Minibinder design against an Fe2OG dioxygenase domain-containing protein

A loop histidine is the landmark of this site on the target, an Fe2OG dioxygenase domain-containing protein. It belongs to a His-x-Asp motif, which typically holds iron in this family. All structures and effects here are computed by comparing predicted complexes, and none is measured.

Target sequence: MKQLIDVFNYHEDFMSIQEANELFEYLMGIKTLTSMLEIDTETGDSFTFNFGKMIFVDKELKEQNRFPKENWGKSLEWSKHIIPLKKRIEQHTNCEFKTCVCIFYPDGNSGVDYHADKIAFGDTSIIPAISLGEERPFKLRENKSRKEIGLFLKHGSLLIMGARCQDDFEHSLPEDASFKQPRISLTFRKVDE

Starting binder, 63 residues: MSEILKGKTFDERLDLLKEALALSKDNPELQEEVAKVIVIAFFSGSAKDEDIVSVIRKVKAAQ

Here is the predicted structure of the unmutated complex.
């Protein structure tokens, strides 16, 4: 348990129920997030994934087209609905986050296998993650011991994946068809200049 | 370490996976394997090189 306490910090009541409901309803109204991600092939066929994706970004990053839509989902500047949460997380962590990756899971048939968030565009030594909507199990697996630990990610909760989390652990949102309602995750991420 | 991926950017690697996804459309089990690697890439901004190479090679072998 010392190892988990050192690398993870879970705040089940970070947002009030009212704040979480309001942000969830706002995000559910964003069609680019709640539409399943599609890839068009050169042959004219298309493939539809079982999740939606978008990214909130600083204005400068949007102007640079830093996160092309075909790989990251649509980029939007921070809206007034998410700015208060962004600021609160930055105050809580004493860190600046220039992006927030949003993933929409329509139901329990949507999930992701064990992985670590490797550096693609910034330092991943701290990733705050907000969960909204349906409450779902989340699994953590230590690389060396293969020991698994479960969390139940509650509506409006904050999970901070801290120092060495991405080096020493992998994480998963297991598929489970018994979950019938949508979930949205918000992961705040640093960007290399 | 595979020569298939040497020197390729993340976007170029994703293009290879998208090509593999298209080429496997008539093999549902293989296409699902490709899709799972793509999901990880979309979620984390990366995927393991060995996973990318594995599905690309399986798709080529099935051609």
């Amino acid at each position: 348990m010392k190892q988990l306490i050192d690398v993870f910090n879970y705040h089940e009541d970070f947002m009030s129920i009212q704040e979480a409901n309001e942000l969830f309803e706002y995000l559910m109204g964003i069609k680019t997030l709640t539409s399943m991600l599609e890839i068009d092939t050169e042959t004219g066929d298309s493939f539809t994934f079982n999740f939606g994706k978008m990214i909130f970004v600083d204005k400068e990053l949007k102007e640079q087209n830093r996160f092309p839509k075909e790989n990251w989902g649509k980029s939007l500047e921070w809206s007034k609905h998410i700015i208060p949460l962004k600021k609160r997380i930055e105050q809580h962590t004493n860190c600046e986050f220039k992006t927030c990756v949003c993933i929409f899971y329509p139901d329990g048939n949507s999930g992701v296998d064990y992985h670590a968030d490797k550096i693609a565009f910034g330092d991943t030594s701290i990733i705050p993650a907000i969960s909204l909507g349906e409450e779902r199990p989340f699994k953590l697996r230590e690389n060396k011991s293969r020991k698994e630990i479960g969390l139940f990610l509650k509506h409006g909760s904050l999970l901070i994946m801290g120092a060495r989390c991405q080096d020493d652990f992998e994480h998963s949102l297991p598929e489970d068809a018994s979950f019938k309602q949508p979930r949205i995750s918000l992961t705040f991420r640093k960007v290399d200049e | 370490m595979s020569e298939i991926l040497k020197g390729k950017t993340f976007d170029e690697r994703l293009d290879l996976l998208k090509e593999a996804l298209a080429l496997s459309k008539d093999n549902p089990e293989l296409q699902e394997e490709v899709a799972k690697v793509i999901v990880i890439a979309f979620f984390s901004g990366s995927a393991k090189d060995e996973d990318i190479v594995s599905v690309i090679r399986k798709v080529k072998a099935a051609q």

The binder's first helix lies along the target's Ile39, Thr41, Phe47, Asn71 and Trp72. Its second helix crosses the target's Phe47, Phe49 and Phe51 and reaches the landmark, His115. Every mutation is in the binder, and each mutant is made from and compared with the baseline, the best design so far.

The Ile40→Val change seems to do nothing to predicted binding. Both side chains rest against the target's His115, so the extra carbon of isoleucine appears dispensable.

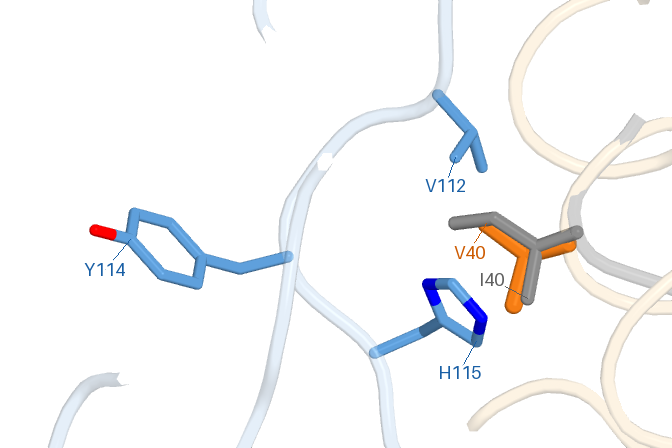
Ile40→Val beside the target's Val112, Tyr114 and His115, with the old side chain gray, the new one orange and target residues blue. Each close-up shows one of several predicted models, with close polar atoms joined by dashes; a bond that most other predictions lack is treated as absent in the text.

Next is Ile4→Leu, which leaves predicted binding about the same. This loop position makes no lasting contact with the target as either residue.

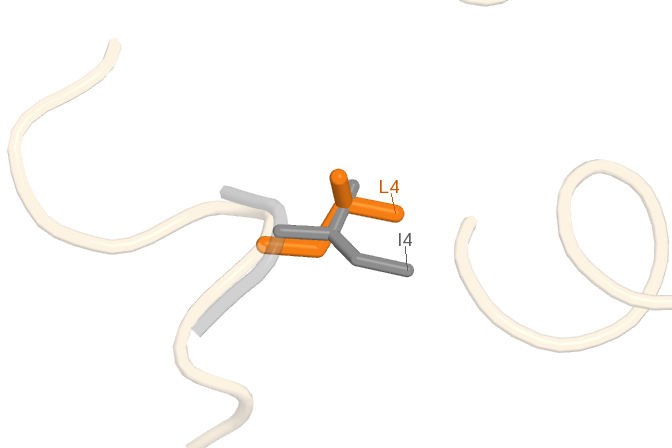
Ile4→Leu, with no target residue near enough to draw.

Together, Lys36→Val, Val39→Tyr and Phe43→Ser are predicted to be detrimental to binding. All three lie in the second helix. In the baseline, Lys36 grazes the target's Asp113, Val39 meets its Phe49, Phe51 and Val112, and Phe43 sits among its Phe51, Ile103, Tyr105 and Val112. The mutant cannot be placed reliably. Tyrosine may crowd one hydrophobic patch while serine leaves the other bare, but the effects cannot be separated.

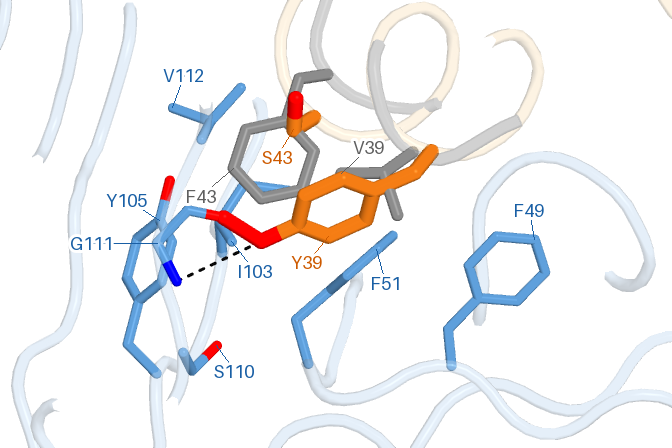
Val39→Tyr and Phe43→Ser near the target's Phe49, Phe51, Ile103, Tyr105 and Val112.

Versus the baseline, the mutant with Leu14→Val, Ala22→Gly and Phe43→Tyr is predicted to bind about equally well. The smaller first-helix residues only brush their target partners, Asn71 for Val14 and Thr41 for Gly22, while the binder's Leu21 picks up the target's Ile39. Tyr43 keeps the target's Ile103 and Val112 and adds His115, but loses Phe51, Tyr105 and a backbone hydrogen bond to Arg189. Gains and losses may offset each other.

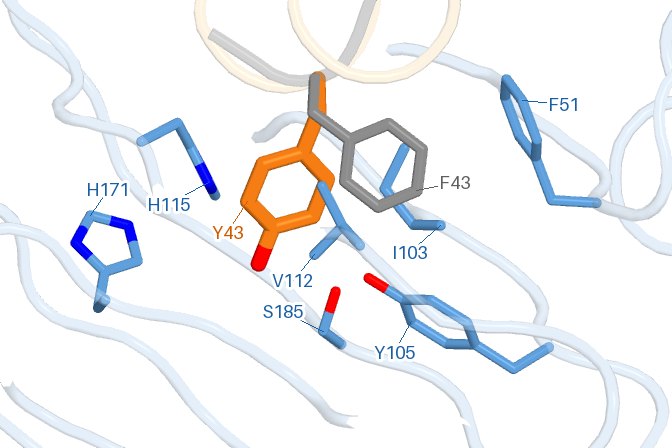
Phe43→Tyr among the target's Phe51, Ile103, Tyr105, Val112 and His115.

Lys18→Tyr is classed as preserving predicted affinity. The ring keeps the first helix's contact with the target's Ile39 but gives up lysine's hydrogen bond to Asn71. Contacts also shift around the target's His115, so that bond is either dispensable or compensated.

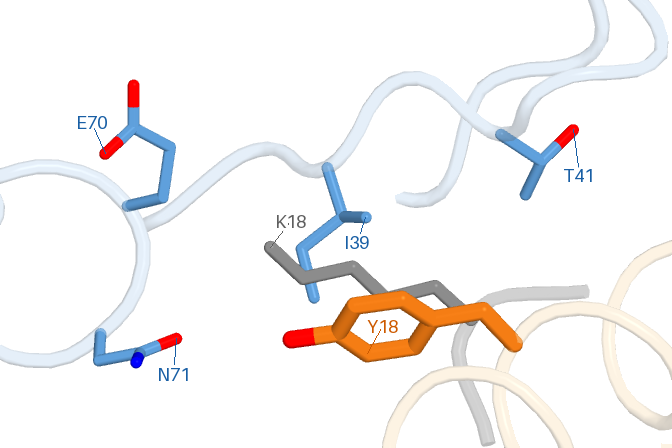
Lys18→Tyr near the target's Ile39, Thr41, Glu70 and Asn71.

In the modelled complex, the mutant with Lys18→Met, Ala22→Gly and Phe43→Met binds less favorably than the baseline. No dependable pose emerges. Met18 cannot replace lysine's hydrogen bond to the target's Asn71, and flexible Met43 may fit the pocket by the target's Ile103 less well than a ring. Gly22 was tolerated in other company, and no single cause is established.

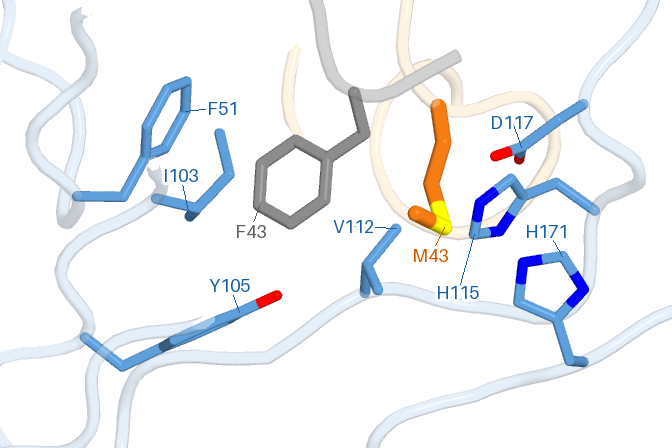
Phe43→Met, laid onto the baseline pose, near the target's Phe51, Ile103, Tyr105 and Val112.

The combination of Ala22→Ser, Lys25→Arg and Lys36→Arg seems to make no difference to predicted binding. Ser22 stays against the target's Thr41, and Arg25, in the loop after the first helix, keeps the salt bridge to its Asp45. Arg36 turns a glancing contact with the target's Asp113 into a salt bridge, without evident benefit.

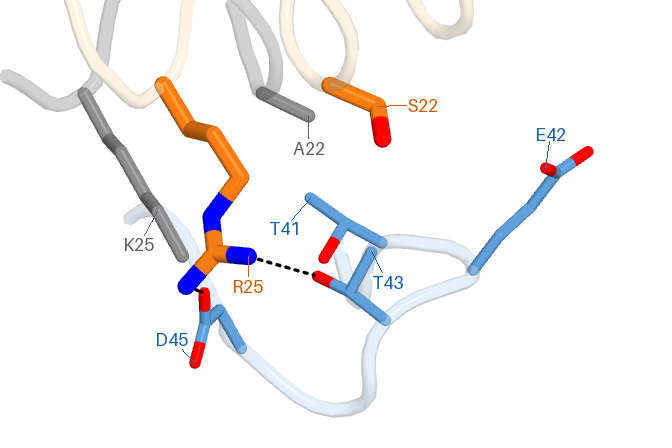
Ala22→Ser and Lys25→Arg beside the target's Thr41, Glu42, Thr43 and Asp45.

Consider Ser44→Ala, which is not expected to change binding. At the end of the second helix, alanine still touches the target's Asp117 and adds a backbone hydrogen bond to Arg189. The serine hydroxyl appears unnecessary.

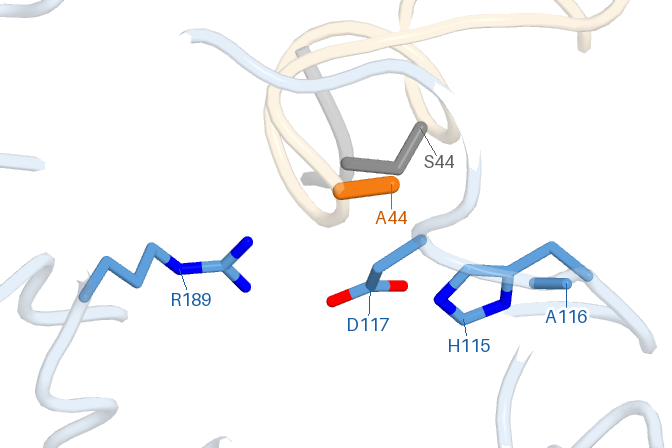
Ser44→Ala near the target's His115, Ala116, Asp117 and Arg189.

Relative to the baseline, Lys18→Asn, Leu21→Val and Gly45→Val are predicted to be strongly detrimental as a set. The mutant's position on the target is uncertain. Shorter side chains at 18 and 21 may fall short of the target's Ile39 and Phe47. Gly45 lies in a loop skimming the target's Trp72 and Ala120, where a branched residue could strain the backbone. Any of these could contribute.

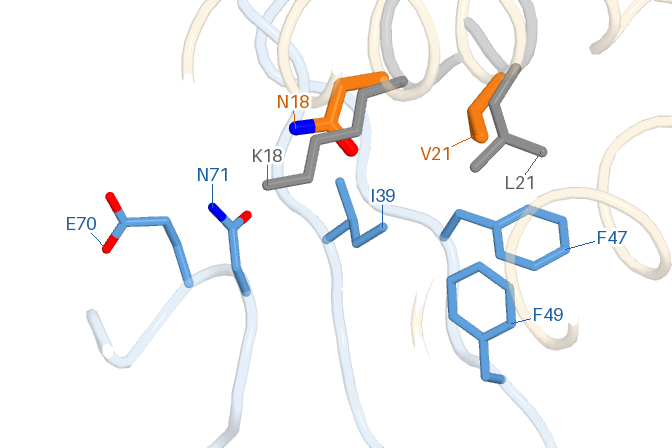
Lys18→Asn and Leu21→Val, laid onto the baseline pose, near the target's Ile39, Phe47, Phe49 and Asn71.

Versus the baseline, Phe43→Trp binds equally well in the prediction. The larger ring loses the target's Phe51, retains Ile103, Tyr105 and Val112, and both touches and hydrogen-bonds to His115. The pocket seems to accept extra bulk without rewarding it.

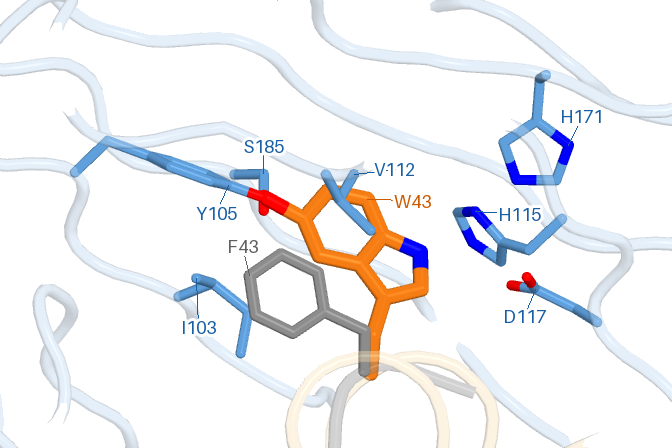
Phe43→Trp among the target's Ile103, Tyr105, Val112 and His115.

Val39→Thr is classed as enhancing predicted affinity, and it becomes the baseline. Threonine keeps valine's branched shape but swaps a methyl for a hydroxyl. Of the target's Phe49, Phe51 and Val112, it retains only Phe51, so the contacts do not explain the gain. A small, partly polar residue may suit the edge of this patch.

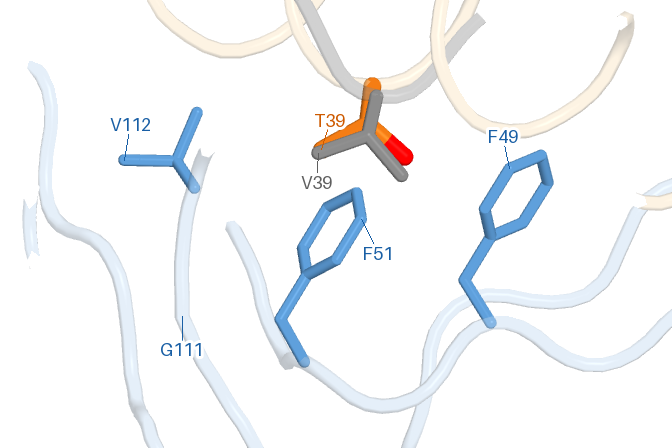
Val39→Thr beside the target's Phe49, Phe51, Gly111 and Val112.

In the modelled complex, the mutant with Ala22→Lys, Gln31→Asn and Thr39→Gln binds less favorably than the new baseline. Lys22 adds a salt bridge to the target's Glu42, and Gln39 reaches its Phe49 and hydrogen-bonds to Asn50 and the Gly111 backbone. The shorter Asn31, early in the second helix, loses the target's Phe47. That loss, or the cost of fixing long polar side chains in place, may outweigh the new bonds.

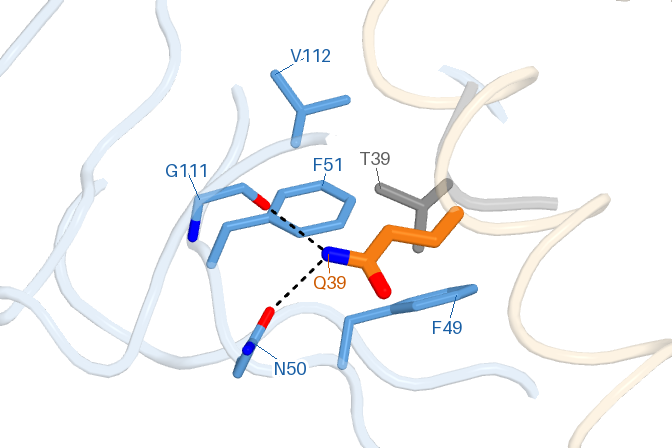
Thr39→Gln near the target's Phe49, Asn50, Phe51, Gly111 and Val112.

The combination of Lys36→Arg, Phe42→Leu and Phe43→Val seems to help predicted binding, and all three carry forward. Lys36 already pairs with the target's Asp113 in this baseline, and arginine adds Glu175. Leu42 keeps the target's Phe51 and Asn71 and the backbone bond to Lys53, but releases Leu37, Ile39 and Phe49. Val43 keeps the target's Phe51, Ile103 and Val112, losing Tyr105 and the Arg189 bond. Smaller side chains may let the helix settle differently, as the binder's Leu21 now reaches the target's Phe49 and its Ser46 bonds to the target's Ala116 backbone. No one mutation can take the credit.

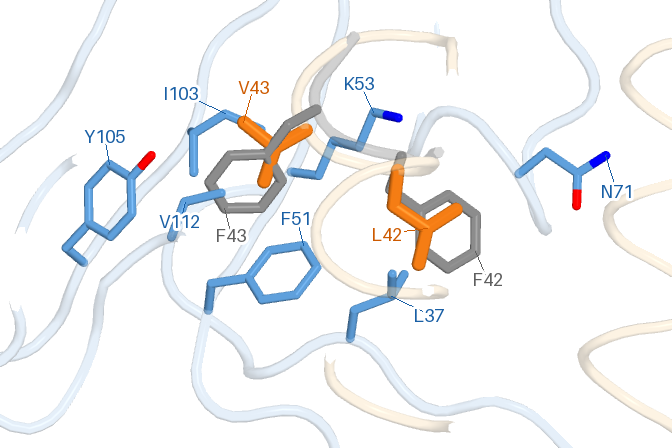
Phe42→Leu and Phe43→Val near the target's Leu37, Phe51, Lys53, Asn71, Ile103 and Val112.

Now take Ser44→Ala, Ser46→Asp and Arg57→Glu, which together leave predicted binding about the same. Ala44 keeps serine's contacts with the target's His115, Asp117 and Arg189. In the following loop, Asp46 loses the bond to the target's Ala116 and only grazes Lys118, while Val43 regains its backbone bond to the target's Arg189. Position 57, in the third helix, has no persistent target contact with either charge.

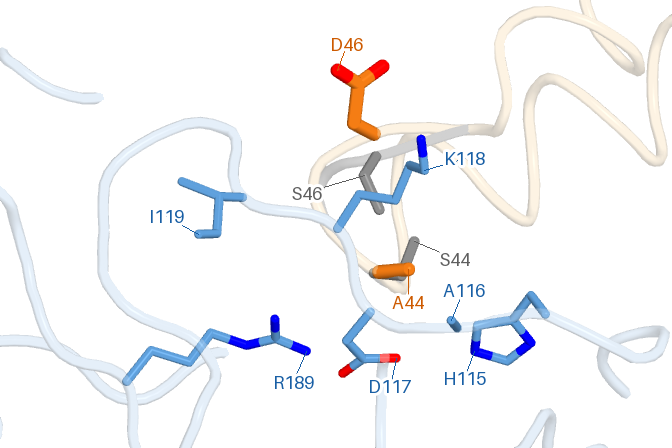
Ser44→Ala and Ser46→Asp along the target's His115 to Ile119, with Arg189 nearby.

Relative to the baseline, Phe10→Met, Ala22→Gly and Ser44→Ala are predicted to be beneficial, and they are kept. Met10 preserves the first helix's contact with the target's Trp72, which the binder's Asp11 now hydrogen-bonds to and its Leu14 touches. Gly22 loosens the contact with the target's Thr41, and Ala44 keeps Asp117 and Arg189 but leaves His115. The binder's Glu19 also moves close to the target's like-charged Glu42. Closer engagement of Trp72 may explain the gain, although Met10 is never tested alone.

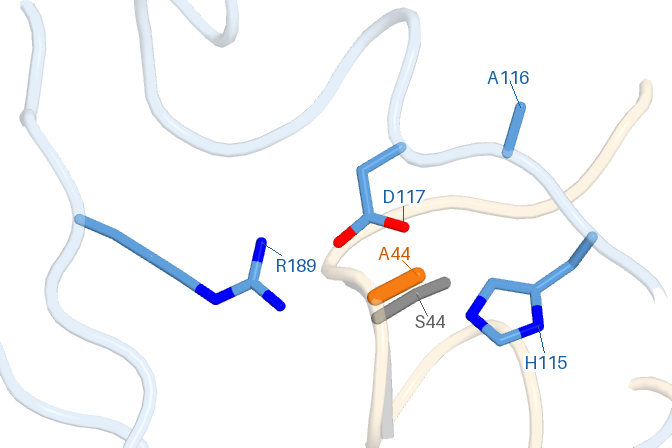
Ser44→Ala beside the target's His115, Ala116, Asp117 and Arg189.

This mutant is the best design overall, with a confidently modelled interface and far better predicted binding than the start. It carries Phe10→Met, Ala22→Gly, Lys36→Arg, Val39→Thr, Phe42→Leu, Phe43→Val and Ser44→Ala.

Final binder: MSEILKGKTMDERLDLLKEALGLSKDNPELQEEVARVITIALVAGSAKDEDIVSVIRKVKAAQ

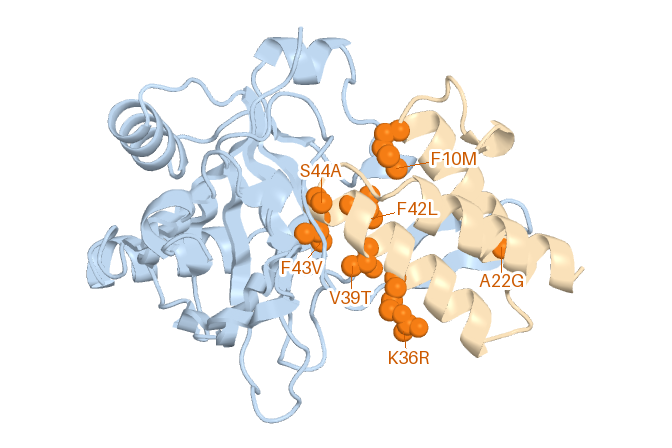
The final complex, with the target pale blue, the binder pale orange and side chains that differ from the start as orange spheres.

On the second helix, the predictions favor modest side chains. Threonine at binder position 39, against the target's Phe51, is the only gain isolated by a single mutation. Leucine at 42 and valine at 43 cover the target's Phe51, Trp72, Ile103 and Val112, while the backbone at 42 to 44 bonds to its Lys53 and Arg189. Aromatic rings at 43 are tolerated but appear unnecessary, and serine or alanine suits 44.

Around this core, the favored design sets Met10, Asp11 and Leu14 against the target's Trp72, Lys18 against its Ile39 and Asn71, and Leu21, Gln31, Ala35 and Ile38 over its Phe47 and Phe49. Positive residues at binder positions 25, 36 and 48 meet the target's Asp45, Asp113 and Glu170.

The predictions disfavor combinations that shorten binder residues 18, 21 or 31, lengthen 39, put serine or methionine at 43, or replace Gly45, though none of these is tested alone. Extra salt bridges and hydrogen bonds do not by themselves promise better predicted binding.